# Side-chain swaps in a nanobody designed against an Enterococcus FAD/NAD(P)-binding protein

The target was an FAD/NAD(P)-binding domain-containing protein from Enterococcus, possibly represented here by a single domain. Its site comprised exposed strands, neighbouring loops and the end of a helix, and offered both hydrophobic and acidic side chains.

Target sequence: MLLTRCKNYHLYQLSQTEQEIQKAKTREFGDRILVMGSCFLDCQVAVELAEQGKEVIIIERLDELLHDCLHSPMRAELMKRLEALVVLFYLETIIIKVEKDQVYLMNQENIKTSLTVDTIIVPKNYEFC

Starting nanobody (VHH) sequence: QVQLQESGGGLVQAGGSLRLSCAASGSPVGDNAMGWYRQAPGKEREFVAGINSGGNTVYADSVKGRFTISRDNAKNTVYLQMNSLKPEDTAVYYCAVSLEYRRSYFNFRRKDFAYWGQGTQVTVSS

Residues were numbered sequentially along each chain, without an antibody numbering scheme. All structures were computed, and each outcome came from comparing predicted interfaces rather than from measurement. Each mutant was built on and compared with the parent, the best design up to that point. Swaps lay in the binder's CDR3 loop unless stated otherwise.

## Arg103Lys and Arg110Tyr

The backbones of binder Arg103 and Arg110 hydrogen-bonded to target Glu83 and Glu109, respectively. With lysine and tyrosine in their places, predicted affinity was lower than the parent's. The mutant could not be placed reliably on the target, so neither swap could be singled out.

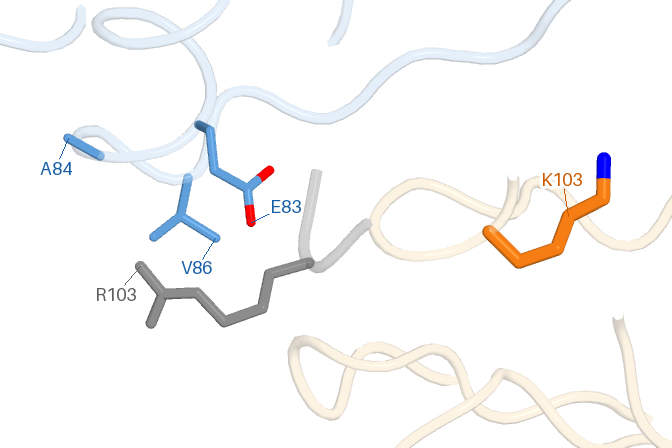
Arg103Lys is laid onto the parent's pose near target Glu83, Ala84 and Val86, with the old side chain gray, the new one orange and target residues blue. Throughout, dashed lines are the polar contacts of just the one model drawn; some don't hold up in repeat predictions, and the text doesn't count them.

## Arg110Gly and Lys111Thr

Binder Arg110 bonded to target Glu109 through its backbone, and binder Lys111 formed a salt bridge with target Glu92. Replacing them with glycine and threonine seemed to hurt predicted binding. The modelled pose was uncertain, although removing positive charge beside these glutamates was a plausible cause.

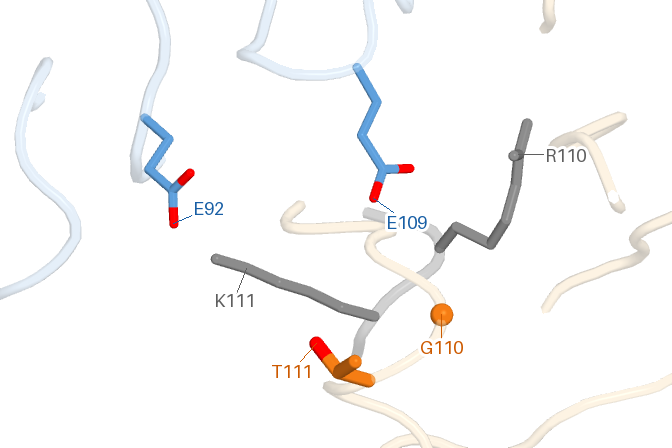
Arg110Gly and Lys111Thr are shown with target Glu92 and Glu109.

## Ser104Asn and Lys111Arg

Binder Ser104 hydrogen-bonded to target Glu83 and paired backbone to backbone with target Phe89, while binder Lys111 bridged to target Glu92. The computed change in binding for these swaps was negligible, and the parent was retained.

Asn104 kept the pairing and bonded to the backbones of target Glu83 and Val87. Arg111 reached both target Glu92 and Glu109, but binder Asn107 lost its bond to the target Leu91 backbone. Gains and losses may have cancelled.

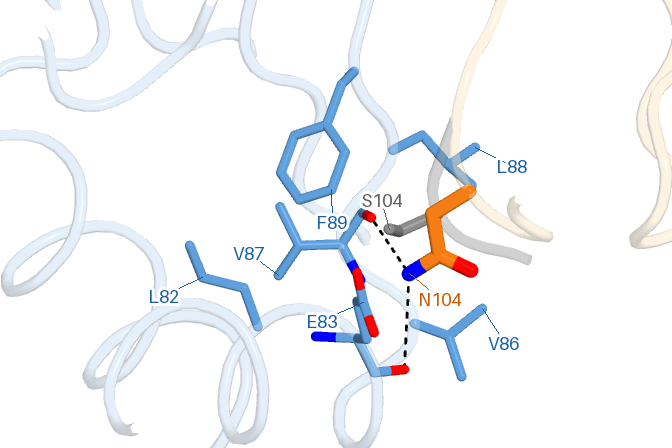
Ser104Asn is shown with target Glu83, Val87 and Phe89.

## Arg109Tyr

Binder Arg109 lay against target Leu91 and Glu92 and formed a salt bridge with the latter. Against the parent, the tyrosine mutant was predicted to lose on binding by a wide margin. No dependable pose emerged, but a neutral aromatic ring could not have replaced arginine's ion pair.

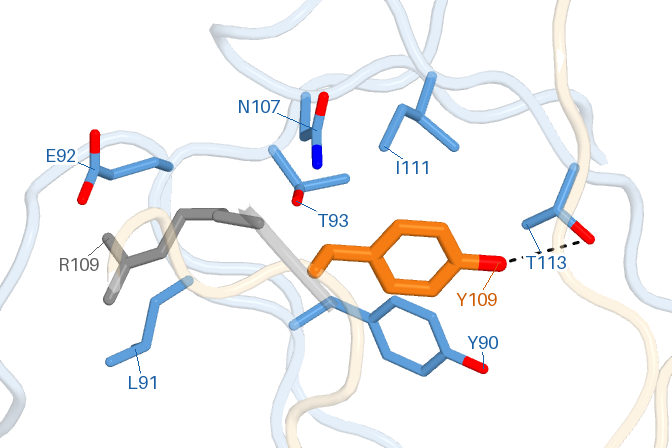
Arg109Tyr is shown with target Tyr90, Leu91 and Glu92.

## Tyr105Met

Binder Tyr105 rested on target Phe89. Methionine left predicted binding essentially unchanged and was not kept. Met105 touched target Phe89 and Leu91, and binder Phe106 gained contact with target Leu88, whereas binder Val58 lost target Thr113 and binder Ser104 lost a bond to target Glu83. An aromatic ring appeared dispensable at position 105.

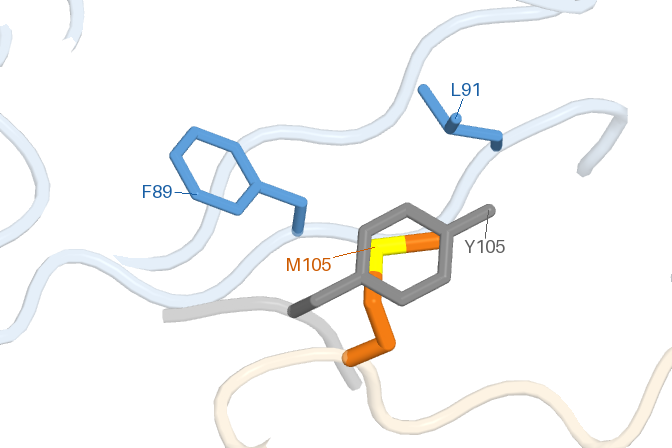
Tyr105Met is shown with target Phe89 and Leu91.

## Phe106Met and Arg110Lys

Binder Phe106 paired with the backbone of target Phe89 and leaned on target Tyr90, while the binder Arg110 backbone bonded to target Glu109. Together, the swaps tightened the binder's predicted hold, and this mutant became the parent.

Met106 preserved the pairing and spread across target Leu88, Phe89 and Tyr90. Lys110 kept the backbone bond, and binder Arg109 gained contact with target Glu109. Flexible methionine may have fitted the hydrophobic strand better than a rigid ring, though neither swap was tested alone.

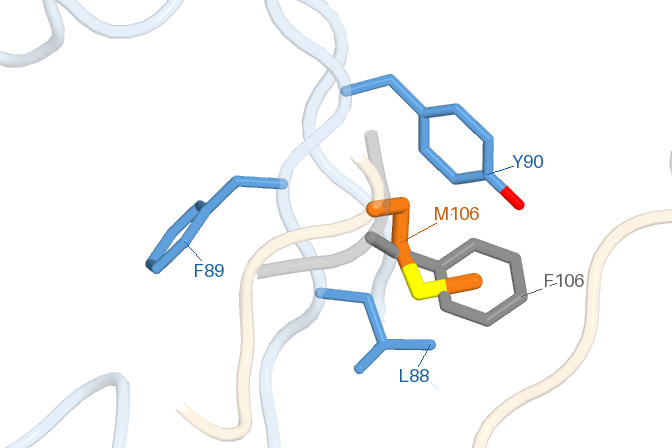
Phe106Met is shown with target Leu88, Phe89 and Tyr90.

## Met106Asp and Asn107His

Binder Met106 covered target Leu88 through Tyr90, and binder Asn107 only grazed target Leu91 in this parent. The double mutant's modelled affinity was lower.

Asp106 kept the backbone pairing and the target Tyr90 contact but no longer packed against target Leu88 or Phe89. His107 touched target Tyr90 and made a backbone bond to the target's own Asn107. Farther away, binder Asn56, Tyr59 and Asp61 lost contacts. A short, charged side chain probably suited the hydrophobic patch poorly, but histidine may have contributed.

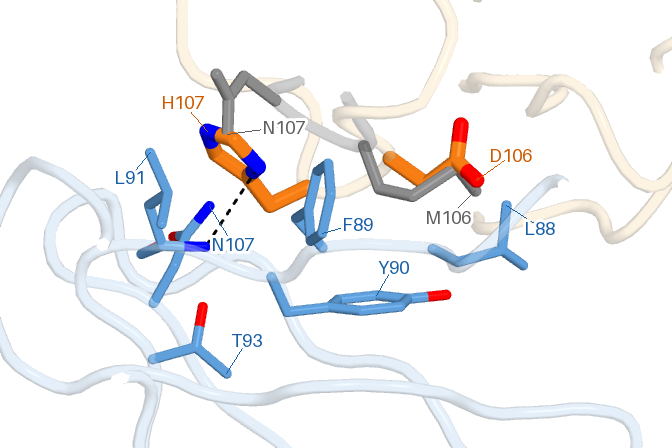
Met106Asp and Asn107His are shown with target Leu88, Phe89, Tyr90, Leu91 and Asn107.

## Tyr105Val

In the parent, binder Tyr105 contacted target Phe89 and Leu91. Valine appeared to hurt computed binding. It scarcely reached target Phe89, suggesting that its short, branched side chain could not cover this surface despite being hydrophobic.

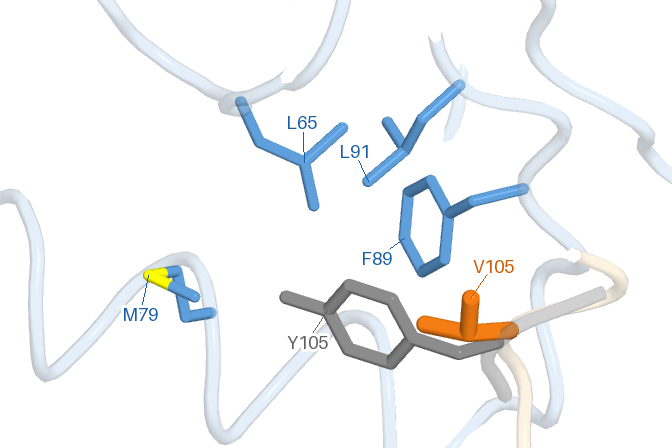
Tyr105Val is shown with target Leu65, Met79, Phe89 and Leu91.

## Tyr105Asn

Binder Tyr105, still against target Phe89 and Leu91, was next replaced by asparagine. The predicted change in binding was an increase, and the swap was carried forward.

Asn105 packed only on target Phe89, and binder Arg102 gained a salt bridge with target Glu64. Asparagine may have kept the contact that valine missed while letting the loop settle differently, but the contacts did not fully explain the gain.

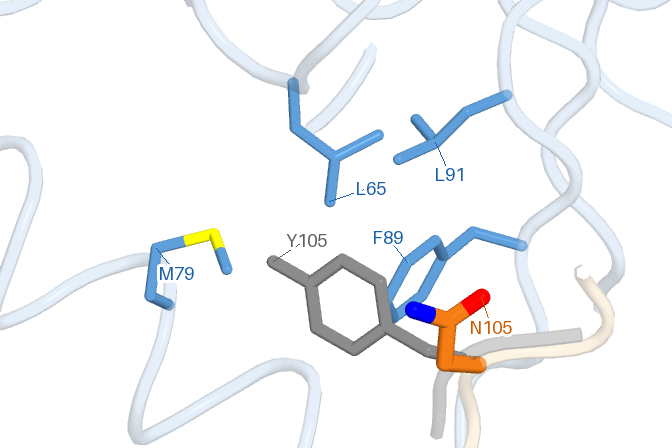
Tyr105Asn is shown with target Leu65, Met79, Phe89 and Leu91.

## Phe108Tyr

Binder Phe108 made only glancing contact with target Glu109 and Ile111. Against the parent, tyrosine was predicted to lose heavily on binding.

Tyr108 was equally peripheral, and binder Arg103 lost its backbone bond to target Glu83. Direct contacts did not account for so large an effect; the added hydroxyl may have disturbed the loop's own packing.

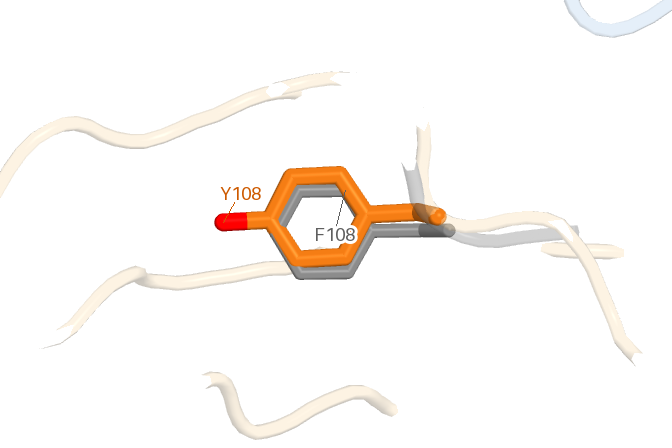
Phe108Tyr is shown, with no target residue close enough to be drawn.

## Asn105Gly and Phe108Ile

Binder Asn105 sat on target Phe89, and binder Phe108 lay at the fringe of target Glu109 and Ile111. The swaps greatly weakened predicted binding.

Gly105 hardly met target Phe89, while Ile108 contacted target Tyr90. Binder Arg102 and Met106 also stopped packing on target Phe89, and the salt bridge to target Glu64 vanished. Either swap could have reshaped the loop, and new contacts from binder Arg109 to target Leu91 and Glu92 evidently did not compensate.

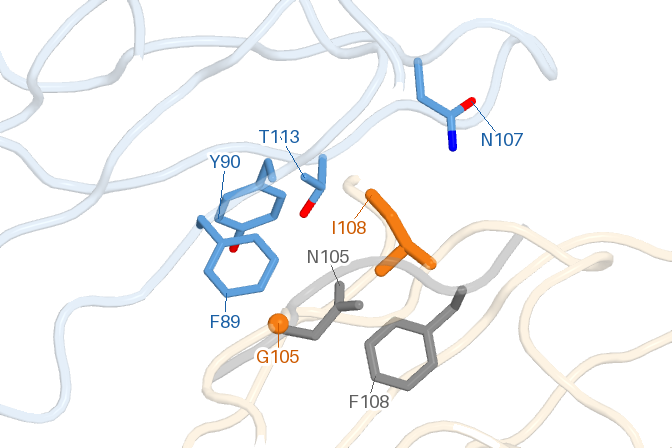
Asn105Gly and Phe108Ile are shown with target Phe89 and Tyr90.

## Arg102Ser

Binder Arg102 formed a salt bridge with target Glu64 and touched target Phe89. Serine left the modelled hold on the target tighter, and this mutant became the parent.

Ser102 hydrogen-bonded to target Glu83, as binder Ser104 now did too, although the latter lost contact with target Leu88. A small hydroxyl-bearing residue may have seated the loop better against the helix. The bridge to target Glu64 was apparently expendable.

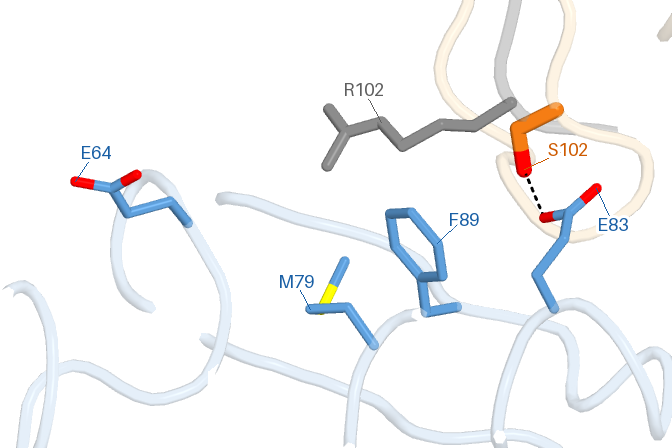
Arg102Ser is shown with target Glu64, Glu83 and Phe89.

## Arg103Phe and Asn107Ile

Binder Arg103 bonded through its backbone to target Glu83 and touched target Val86. Binder Asn107 contacted target Tyr90 and Leu91 and bonded to the latter's backbone. With both made hydrophobic, predicted affinity was far below the parent's.

Phe103 retained only the backbone bond, and Ile107 only the packing on target Leu91. Binder framework residue Tyr37 also lost its bond to target Glu109. Removing a positive charge near target Glu83, or an amide that bonded to the strand, could each have been costly.

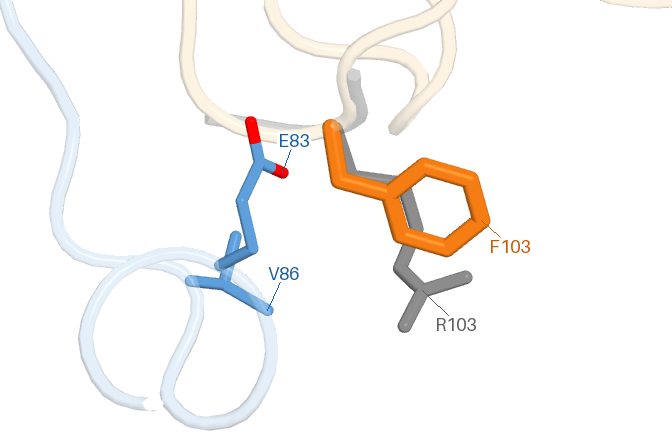
Arg103Phe is shown with target Glu83 and Val86.

## Arg109Lys

Binder Arg109 bridged to target Glu92 and lay against target Glu109. Lysine seemed to hurt predicted binding severely.

Lys109 reproduced both interactions, yet binder Tyr37 and Lys110 lost their bond and packing, respectively, with target Glu109, and binder Asn107 stopped packing on target Tyr90. Given that tyrosine had also fared poorly, arginine's broad guanidinium group may have organised this region in a way that charge alone could not.

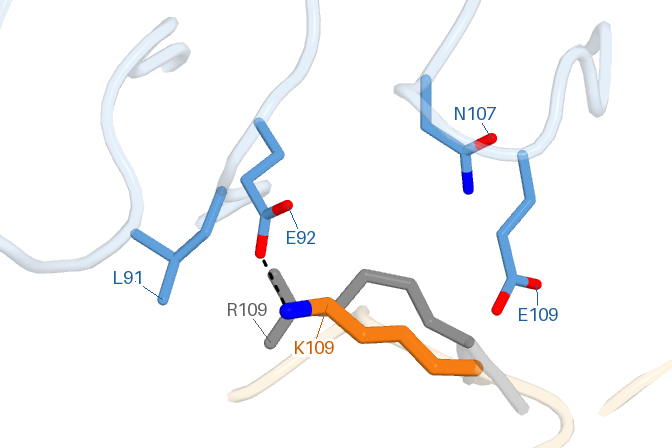
Arg109Lys is shown with target Leu91, Glu92 and Glu109.

## Tyr59Val and Ser104Gly

Binder Tyr59, in CDR2, made a backbone bond to target Thr113. Binder Ser104 bonded to target Glu83 and Val87, and both paired with and packed on target Phe89. The computed change in binding was an increase, and both swaps were kept.

Val59 only brushed target Thr113, and Gly104 retained just the backbone pairing. Binder Asp61 gained a bond to target Ser114 and binder Asn107 one to the target Phe89 backbone, while binder Tyr37 lost its bond to target Glu109. Glycine may have eased the loop's fit along the strand, but the swaps' contributions were not separated.

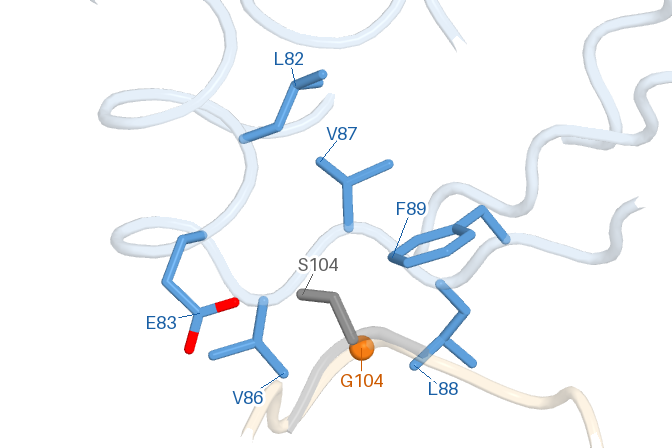
Ser104Gly is shown with target Glu83, Val87 and Phe89.

## What the predictions favored

The best design carried Tyr59Val, Arg102Ser, Ser104Gly, Tyr105Asn, Phe106Met and Arg110Lys. It was predicted to bind far better than the starting nanobody, with a confidently modelled interface.

Final sequence: QVQLQESGGGLVQAGGSLRLSCAASGSPVGDNAMGWYRQAPGKEREFVAGINSGGNTVVADSVKGRFTISRDNAKNTVYLQMNSLKPEDTAVYYCAVSLEYSRGNMNFRKKDFAYWGQGTQVTVSS

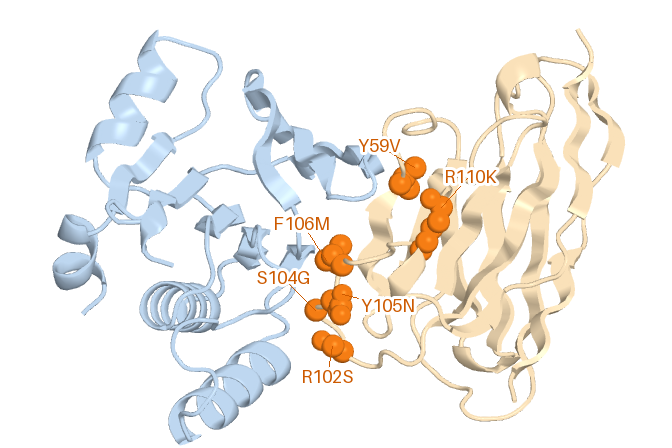
The final complex is shown with the target pale blue, the binder pale orange and side chains differing from the start as orange spheres.

The predictions favored a CDR3 running along target Leu88 through Leu91, with binder positions 104 and 106 pairing with the Phe89 backbone. On the binder, glycine sufficed at 104, asparagine did best at 105, methionine at 106 covered the hydrophobic strand, and Asn107 bonded to its backbone. Support for Gly104, Met106 and Asn107 came only from paired swaps.

Acidic residues flanked this strand. Binder Ser102 and Arg103 engaged target Glu83, binder Arg109 and Lys111 bridged to target Asp63 and Glu92, and binder Lys110 met target Glu109. Outside CDR3, binder Phe47, Asn56 and Val58 added packing, while binder Asp61 and Lys64 bonded to target Ser114.

The clearest changes to avoid in the binder were replacing Arg109, even with lysine, adding a hydroxyl to Phe108, and placing valine at 105. Paired swaps also cautioned against glycine at 105, aspartate at 106, hydrophobic residues at 103 and 107, and loss of positive charge at 110 and 111.